The binder covers a largely hydrophobic patch of helical surface, edged with charged side chains, on a Lachnospiraceae protein containing a co-chaperone DjlA N-terminal domain. It is a 65-residue minibinder that meets this patch with two helices. Every structure and outcome here is a computed prediction, with nothing measured in an assay.

Target sequence: MLKDDYIMRMINEMIHAVLVLLLGKDSENGEKLELPEVTEDNTFQKLIAMAGEGQINEAENMLWDLLEDNEIKYFQMALLFYDYLNDLDDDVLEQGDFSREEIADGLARVMKLYGYEDMARTFLI

Starting binder: SREEDIEYAGELIRLIEIFERKKERNERMYEEEPSEEIAEAIEFLKKLLVEVREMLERTIERILQ

The predicted pose of the binder on its target:
């Protein structure tokens, strides 16, 4: 119980940190990252709707298919997706056959894919 | 814009607080039970704090110009 609350906070803080750092790269990069409005994206809204209805593994699989293109907007989608899962009650996660360990594992994999492995290792110990 | 920079500066300040807390926690863990993994985390956080503080300084300079 108390351990789960601590892990949930660490996940939230790590996601927030990466999103803030991505904004900094966009504003200071002469080539502009052009961070899109991910929360208004139809595909993202579908992912969140699927997860909220209990189809969490199916939503995660769809997300990982998108990540094959290795675009920054999909990194943002992944960060926001795992942040959404992290905010779900334990009962909702269990109903979707998912766990908080799987949230941390999936997030660590996305972080590694996009070059943030050191951050994930630091926050998740 | 100035408004965007002000908001971003606030986010960077919050990030510094997060990284400082994590570093202090790792420093306590290291004193209780030293390990190379914890030492590497502390060094990573130190470098990250330097970078974020520099980002904050530049953002404040933009706001004040």

Each mutant changes the current lead, which at first is the starting binder.

## E11->Q and K22->V

On the binder's first helix, E11 hydrogen-bonds to target H16 and touches V20, while K22 lies against target F123 and hydrogen-bonds to its backbone. Suppose E11->Q and K22->V were present: would predicted binding be poorer?

No, better, and this mutant becomes the current lead. Both hydrogen bonds go, but Q11 still touches target V20, and V22 meets target M10 and F123. Valine plausibly suits these greasy neighbors, though neither change is isolated.

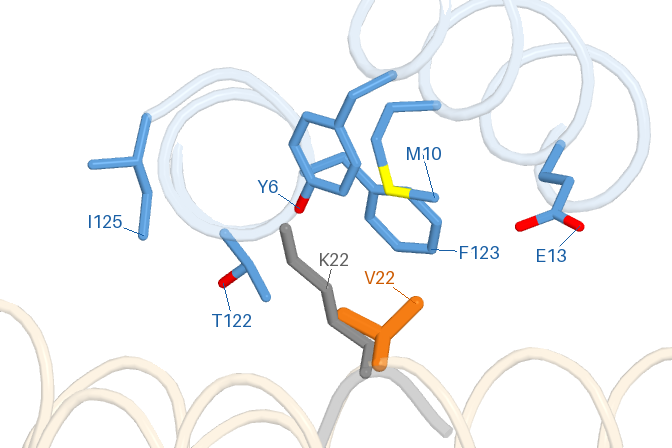
K22->V near target M10 and F123, with the old side chain gray, the new one orange and target residues blue. Dashes in these pictures mark polar contacts in a single prediction; the text counts only contacts that most of the models share.

## I18->E and F19->L

Binder I18 rests on target E13 and F123, and binder F19 on target A17, M119 and F123. Is predicted binding better after I18->E and F19->L?

No, it is far worse, with no reliable placement of the binder. Glutamate may be repelled by target E13 and leucine may underfill the hydrophobic site, but the pair cannot separate these effects.

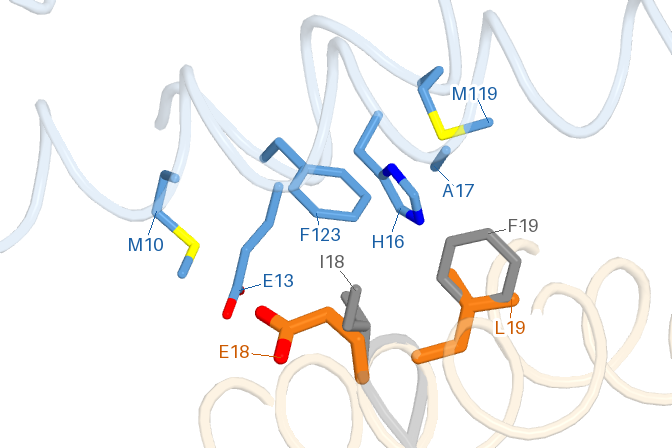
I18->E and F19->L, overlaid on the lead's pose, near target E13, A17, M119 and F123.

## F19->L

Is F19->L alone, replacing the ring that touches target A17, M119 and F123, predicted to improve on the current lead?

No, it is a large step backward, and the pose becomes uncertain. This change is damaging even with binder I18 intact. Leucine is hydrophobic too, so the ring's size and flat shape probably matter.

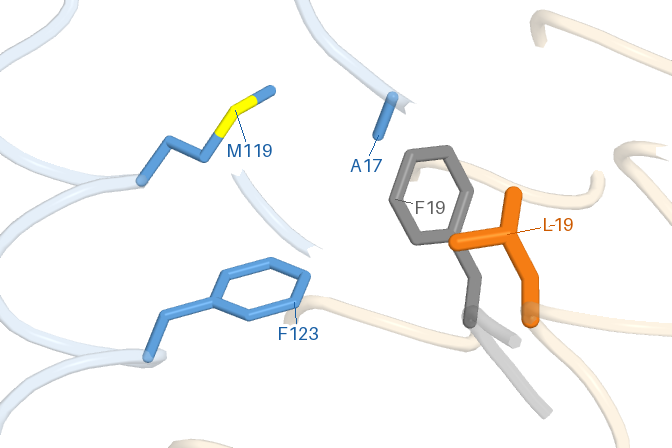
F19->L beside target A17, M119 and F123.

## F19->Y and F44->N

Binder F19 shares target M119 with F44, a second-helix residue that also covers target D118 and T122. With F19->Y and F44->N, would the model expect a poorer binder?

Yes, a much poorer one, without a dependable pose. Tyrosine may push a hydroxyl into nonpolar surroundings, while asparagine gives up a broad hydrophobic face. Either could be responsible.

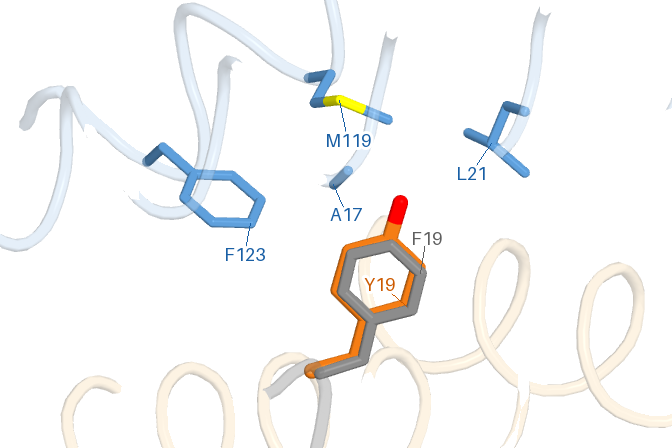
F19->Y among target A17, L21, M119 and F123.

## A41->L

Binder A41, on the second helix, touches target T122. Is computed binding better after A41->L?

It is about unchanged, so the lead stays. L41 adds target R121, and elsewhere binder V22 trades target M10 for T122, binder N26 hydrogen-bonds to the T122 backbone, and binder M29 reaches target I125. There seems to be room for leucine, but the extra contacts bring no clear gain.

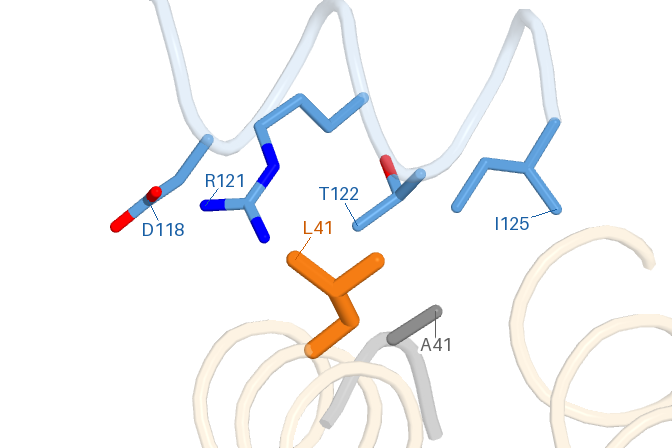
A41->L near target R121 and T122.

## L15->K

Binder L15, on the first helix, sits against target A17, V20 and L21. Does L15->K come out as a predicted improvement?

No, it is a major setback, and no convincing complex emerges. Lysine would probably bury a charge among nonpolar side chains that cannot compensate for its lost water.

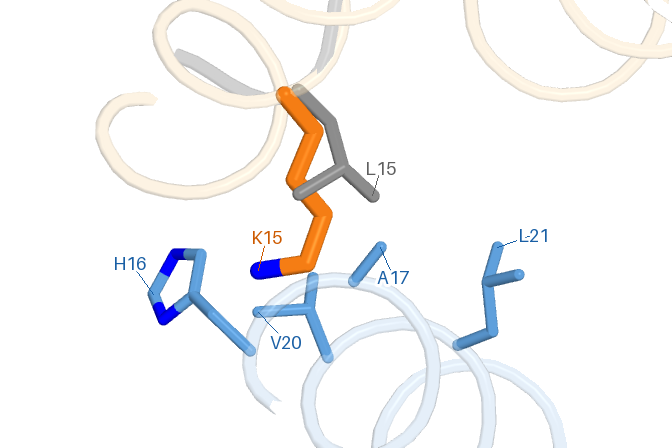
L15->K, superimposed on the lead's pose, beside target A17, V20 and L21.

## V22->A

The lead's V22 touches target M10 and F123. Suppose V22->A were present: would modelled binding suffer?

Yes, it is worse. A22 keeps target F123 but no longer reaches M10. Valine's two additional methyl groups likely provide useful hydrophobic coverage here.

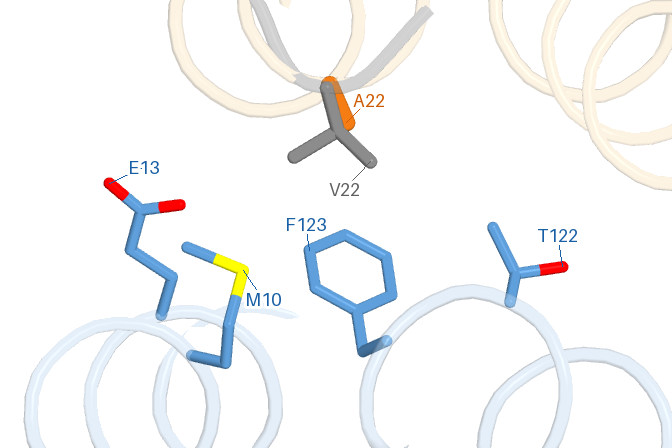
V22->A near target M10 and F123.

## F44->K

Binder F44 lies across target D118, M119 and T122. Is binding expected to be better after F44->K?

No, it is far worse, and the model cannot place the binder with confidence. Although lysine could in principle pair with target D118, a flexible, charged chain seems a poor substitute for the ring over M119.

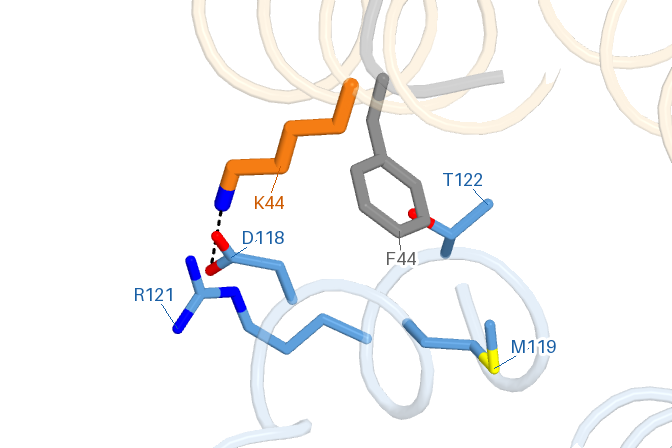
F44->K near target D118, M119 and T122.

## R21->F and R25->G

Binder R21 forms a salt bridge with target E13, close to the like-charged target R9. Binder R25 leans on target Y6 and hydrogen-bonds to it. Are R21->F and R25->G together a predicted advance?

No, a step backward. F21 touches target R9 but cannot form the salt bridge, G25 has no lasting contact, and binder V22 loses target M10. The lost polar bonds or glycine's tendency to loosen helices could explain this.

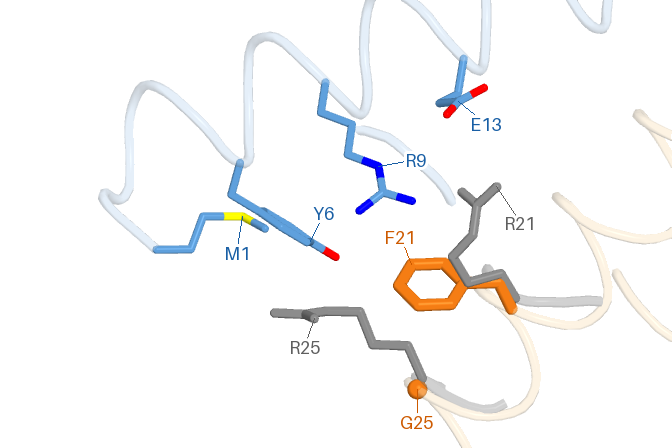
R21->F and R25->G near target Y6, R9 and E13.

## F19->I and F44->M

Binder F19 and F44 both touch target M119, with F19 also on A17 and F123, and F44 on D118 and T122. Would F19->I with F44->M make a poorer binder in the model?

Yes, far poorer, with no trustworthy pose. Both replacements are hydrophobic, which again suggests that shape matters, though methionine's own effect is unknown.

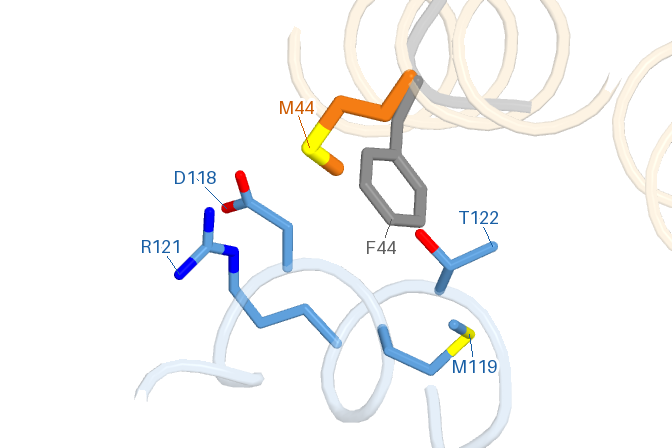
F44->M, laid onto the lead's pose, near target D118, M119 and T122.

## Q11->E and F44->A

The lead's Q11 touches target V20, and its F44 covers target D118, M119 and T122. Is predicted binding better after Q11->E and F44->A?

No, it is worse. E11 regains the hydrogen bond to target H16, while A44 only grazes target D118 and T122. Binder R25 and N26 gain hydrogen bonds to the target backbone at I125 and T122, and binder M29 meets I125. These apparently fail to offset the missing ring, although the glutamate may share the blame.

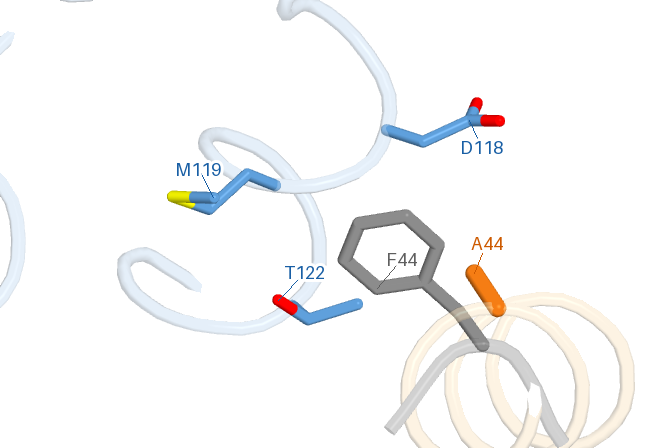
F44->A near target D118, M119 and T122.

## L15->F and R25->K

Binder L15 contacts target A17, V20 and L21, and binder R25 bonds to target Y6. Is the mutant with L15->F and R25->K predicted to beat the current lead?

No, it falls far behind, and its pose is unreliable. Crowding by phenylalanine is the likelier cause, since the mutant with glycine at 25 suffered less, but the changes are not tested separately.

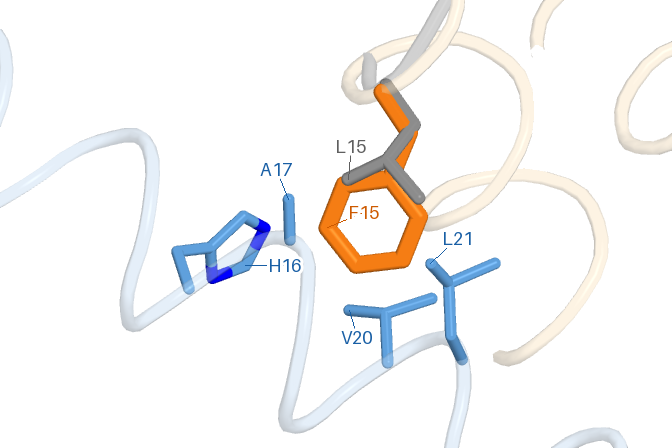
L15->F, overlaid on the lead's pose, beside target A17, V20 and L21.

## F44->D

Suppose F44->D replaced the binder's ring over target D118, M119 and T122. Would predicted binding be poorer?

Yes, much poorer, with no credible pose. Aspartate removes hydrophobic coverage and would put a negative charge near target D118, probably compounding the loss.

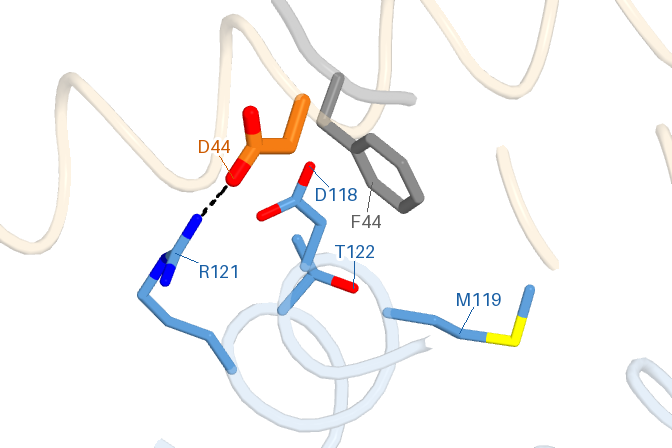
F44->D near target D118, M119 and T122.

## R58->K

Binder R58, on the second helix, makes a salt bridge with target E28. Is modelled binding better after R58->K?

It is essentially unchanged, and the lead stays. K58 keeps the charge but makes no persistent target contact, suggesting that this peripheral salt bridge contributes little.

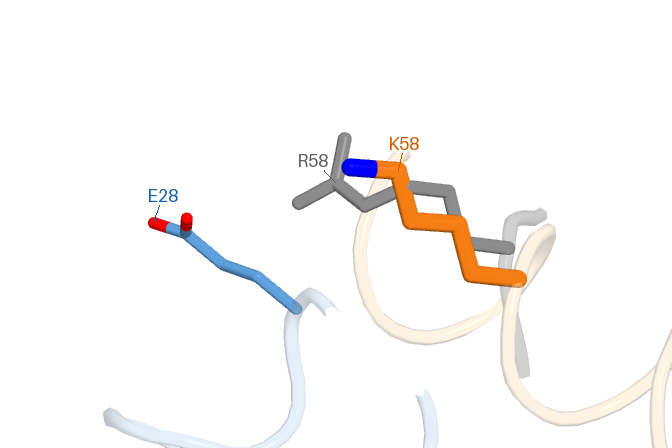
R58->K near target E28.

## R14->Y and R62->E

Binder R14 rests against target H16, while binder R62 only brushes target S27 and E28. Are R14->Y and R62->E a predicted improvement?

No, the result is roughly equal, and neither is kept. Y14 still rests on target H16, and E62 has no regular contact. Both positions seem tolerant, though opposing effects could cancel.

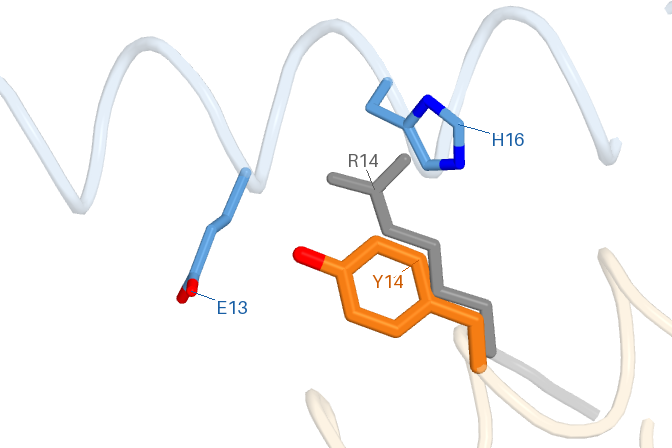
R14->Y near target E13 and H16.

## L15->V

Suppose L15->V shortened the binder side chain that meets target A17, V20 and L21. Would the model expect a poorer binder?

No, a better one, and this mutant becomes the current lead. V15 keeps target A17 and V20 but loses L21, so the contacts alone do not explain the gain. A compact nonpolar group may fit more comfortably, consistent with the losses in the lysine and phenylalanine mutants.

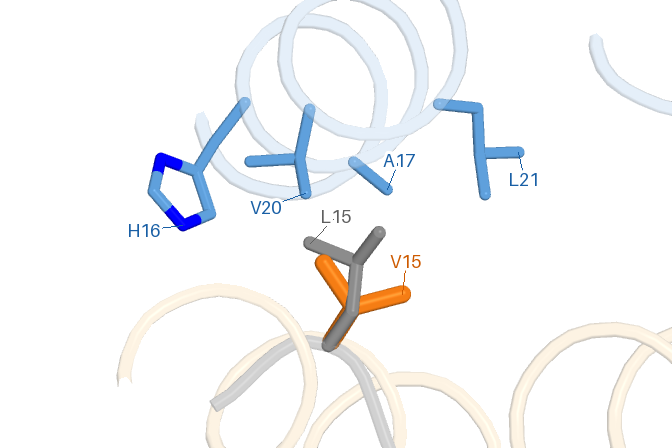
L15->V beside target A17, V20 and L21.

## F44->S

In the new lead, F44 still covers target D118, M119 and T122. Is computed binding better after F44->S?

No, it is worse. S44 scarcely reaches target D118 and T122, while binder N26 bonds to the T122 backbone and binder M29 meets target I125. As with alanine, the pose survives but M119 loses this partner. Small neutral residues seem less disruptive here than charged ones.

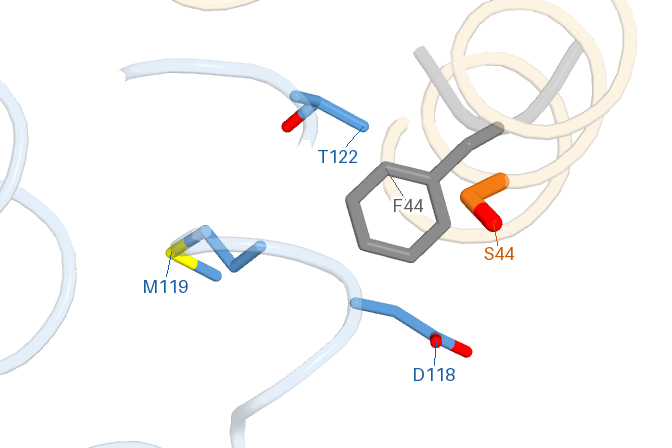
F44->S near target D118, M119 and T122.

## E4->A

Binder E4, early in the first helix, has no sustained contact with the target. Is E4->A predicted to improve on the current lead?

No, the two are about level, so the change is not kept. A4 makes no steady contact either, as suits a position outside the interface.

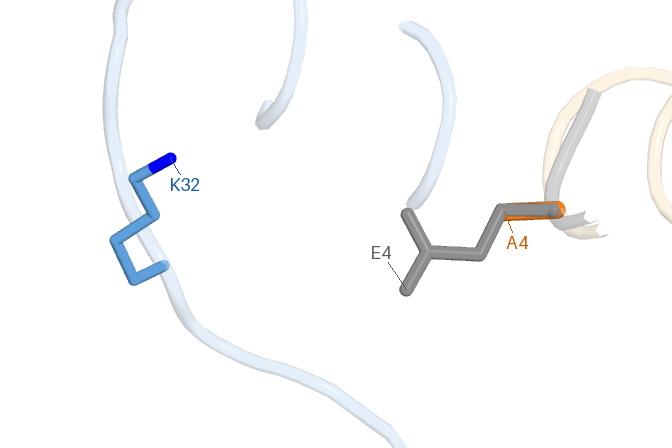
E4->A with target K32.

## What does this target want from a binder?

The best design carries E11->Q, L15->V and K22->V. It is predicted to bind far better than the starting binder, with a confidently modelled interface.

Final binder: SREEDIEYAGQLIRVIEIFERVKERNERMYEEEPSEEIAEAIEFLKKLLVEVREMLERTIERILQ

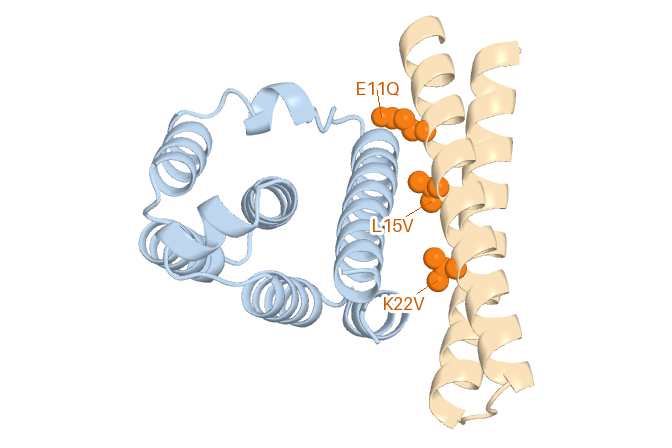
The final complex, with the target pale blue, the binder pale orange and the side chains that differ from the start as orange spheres.

The predictions favor a hydrophobic center with closely fitted shapes. They support phenylalanine at binder 19, against target A17, M119 and F123, and at binder 44, over target D118, M119 and T122. Binder 15 does best with a compact valine against target A17 and V20, and binder 22 with a valine that reaches target M10 and F123. Glutamine at 11 accompanies a gain, but its own contribution is unresolved.

The predictions also lean toward keeping binder I18 on target F123, R21 paired with target E13, and R25 bonded to target Y6, although these change only in pairs. Binder Y8, L12, L45, L48 and M55 add contacts but are untested. Positions 4, 14, 41, 58 and 62 appear to tolerate the replacements tried.

The changes to avoid, by these predictions, are removing either central ring, putting charge at 15 or 44, shrinking 22 to alanine and, probably, adding bulk at 15. Extra contacts around the rim do not make up for a poorly filled center in any mutant modelled here.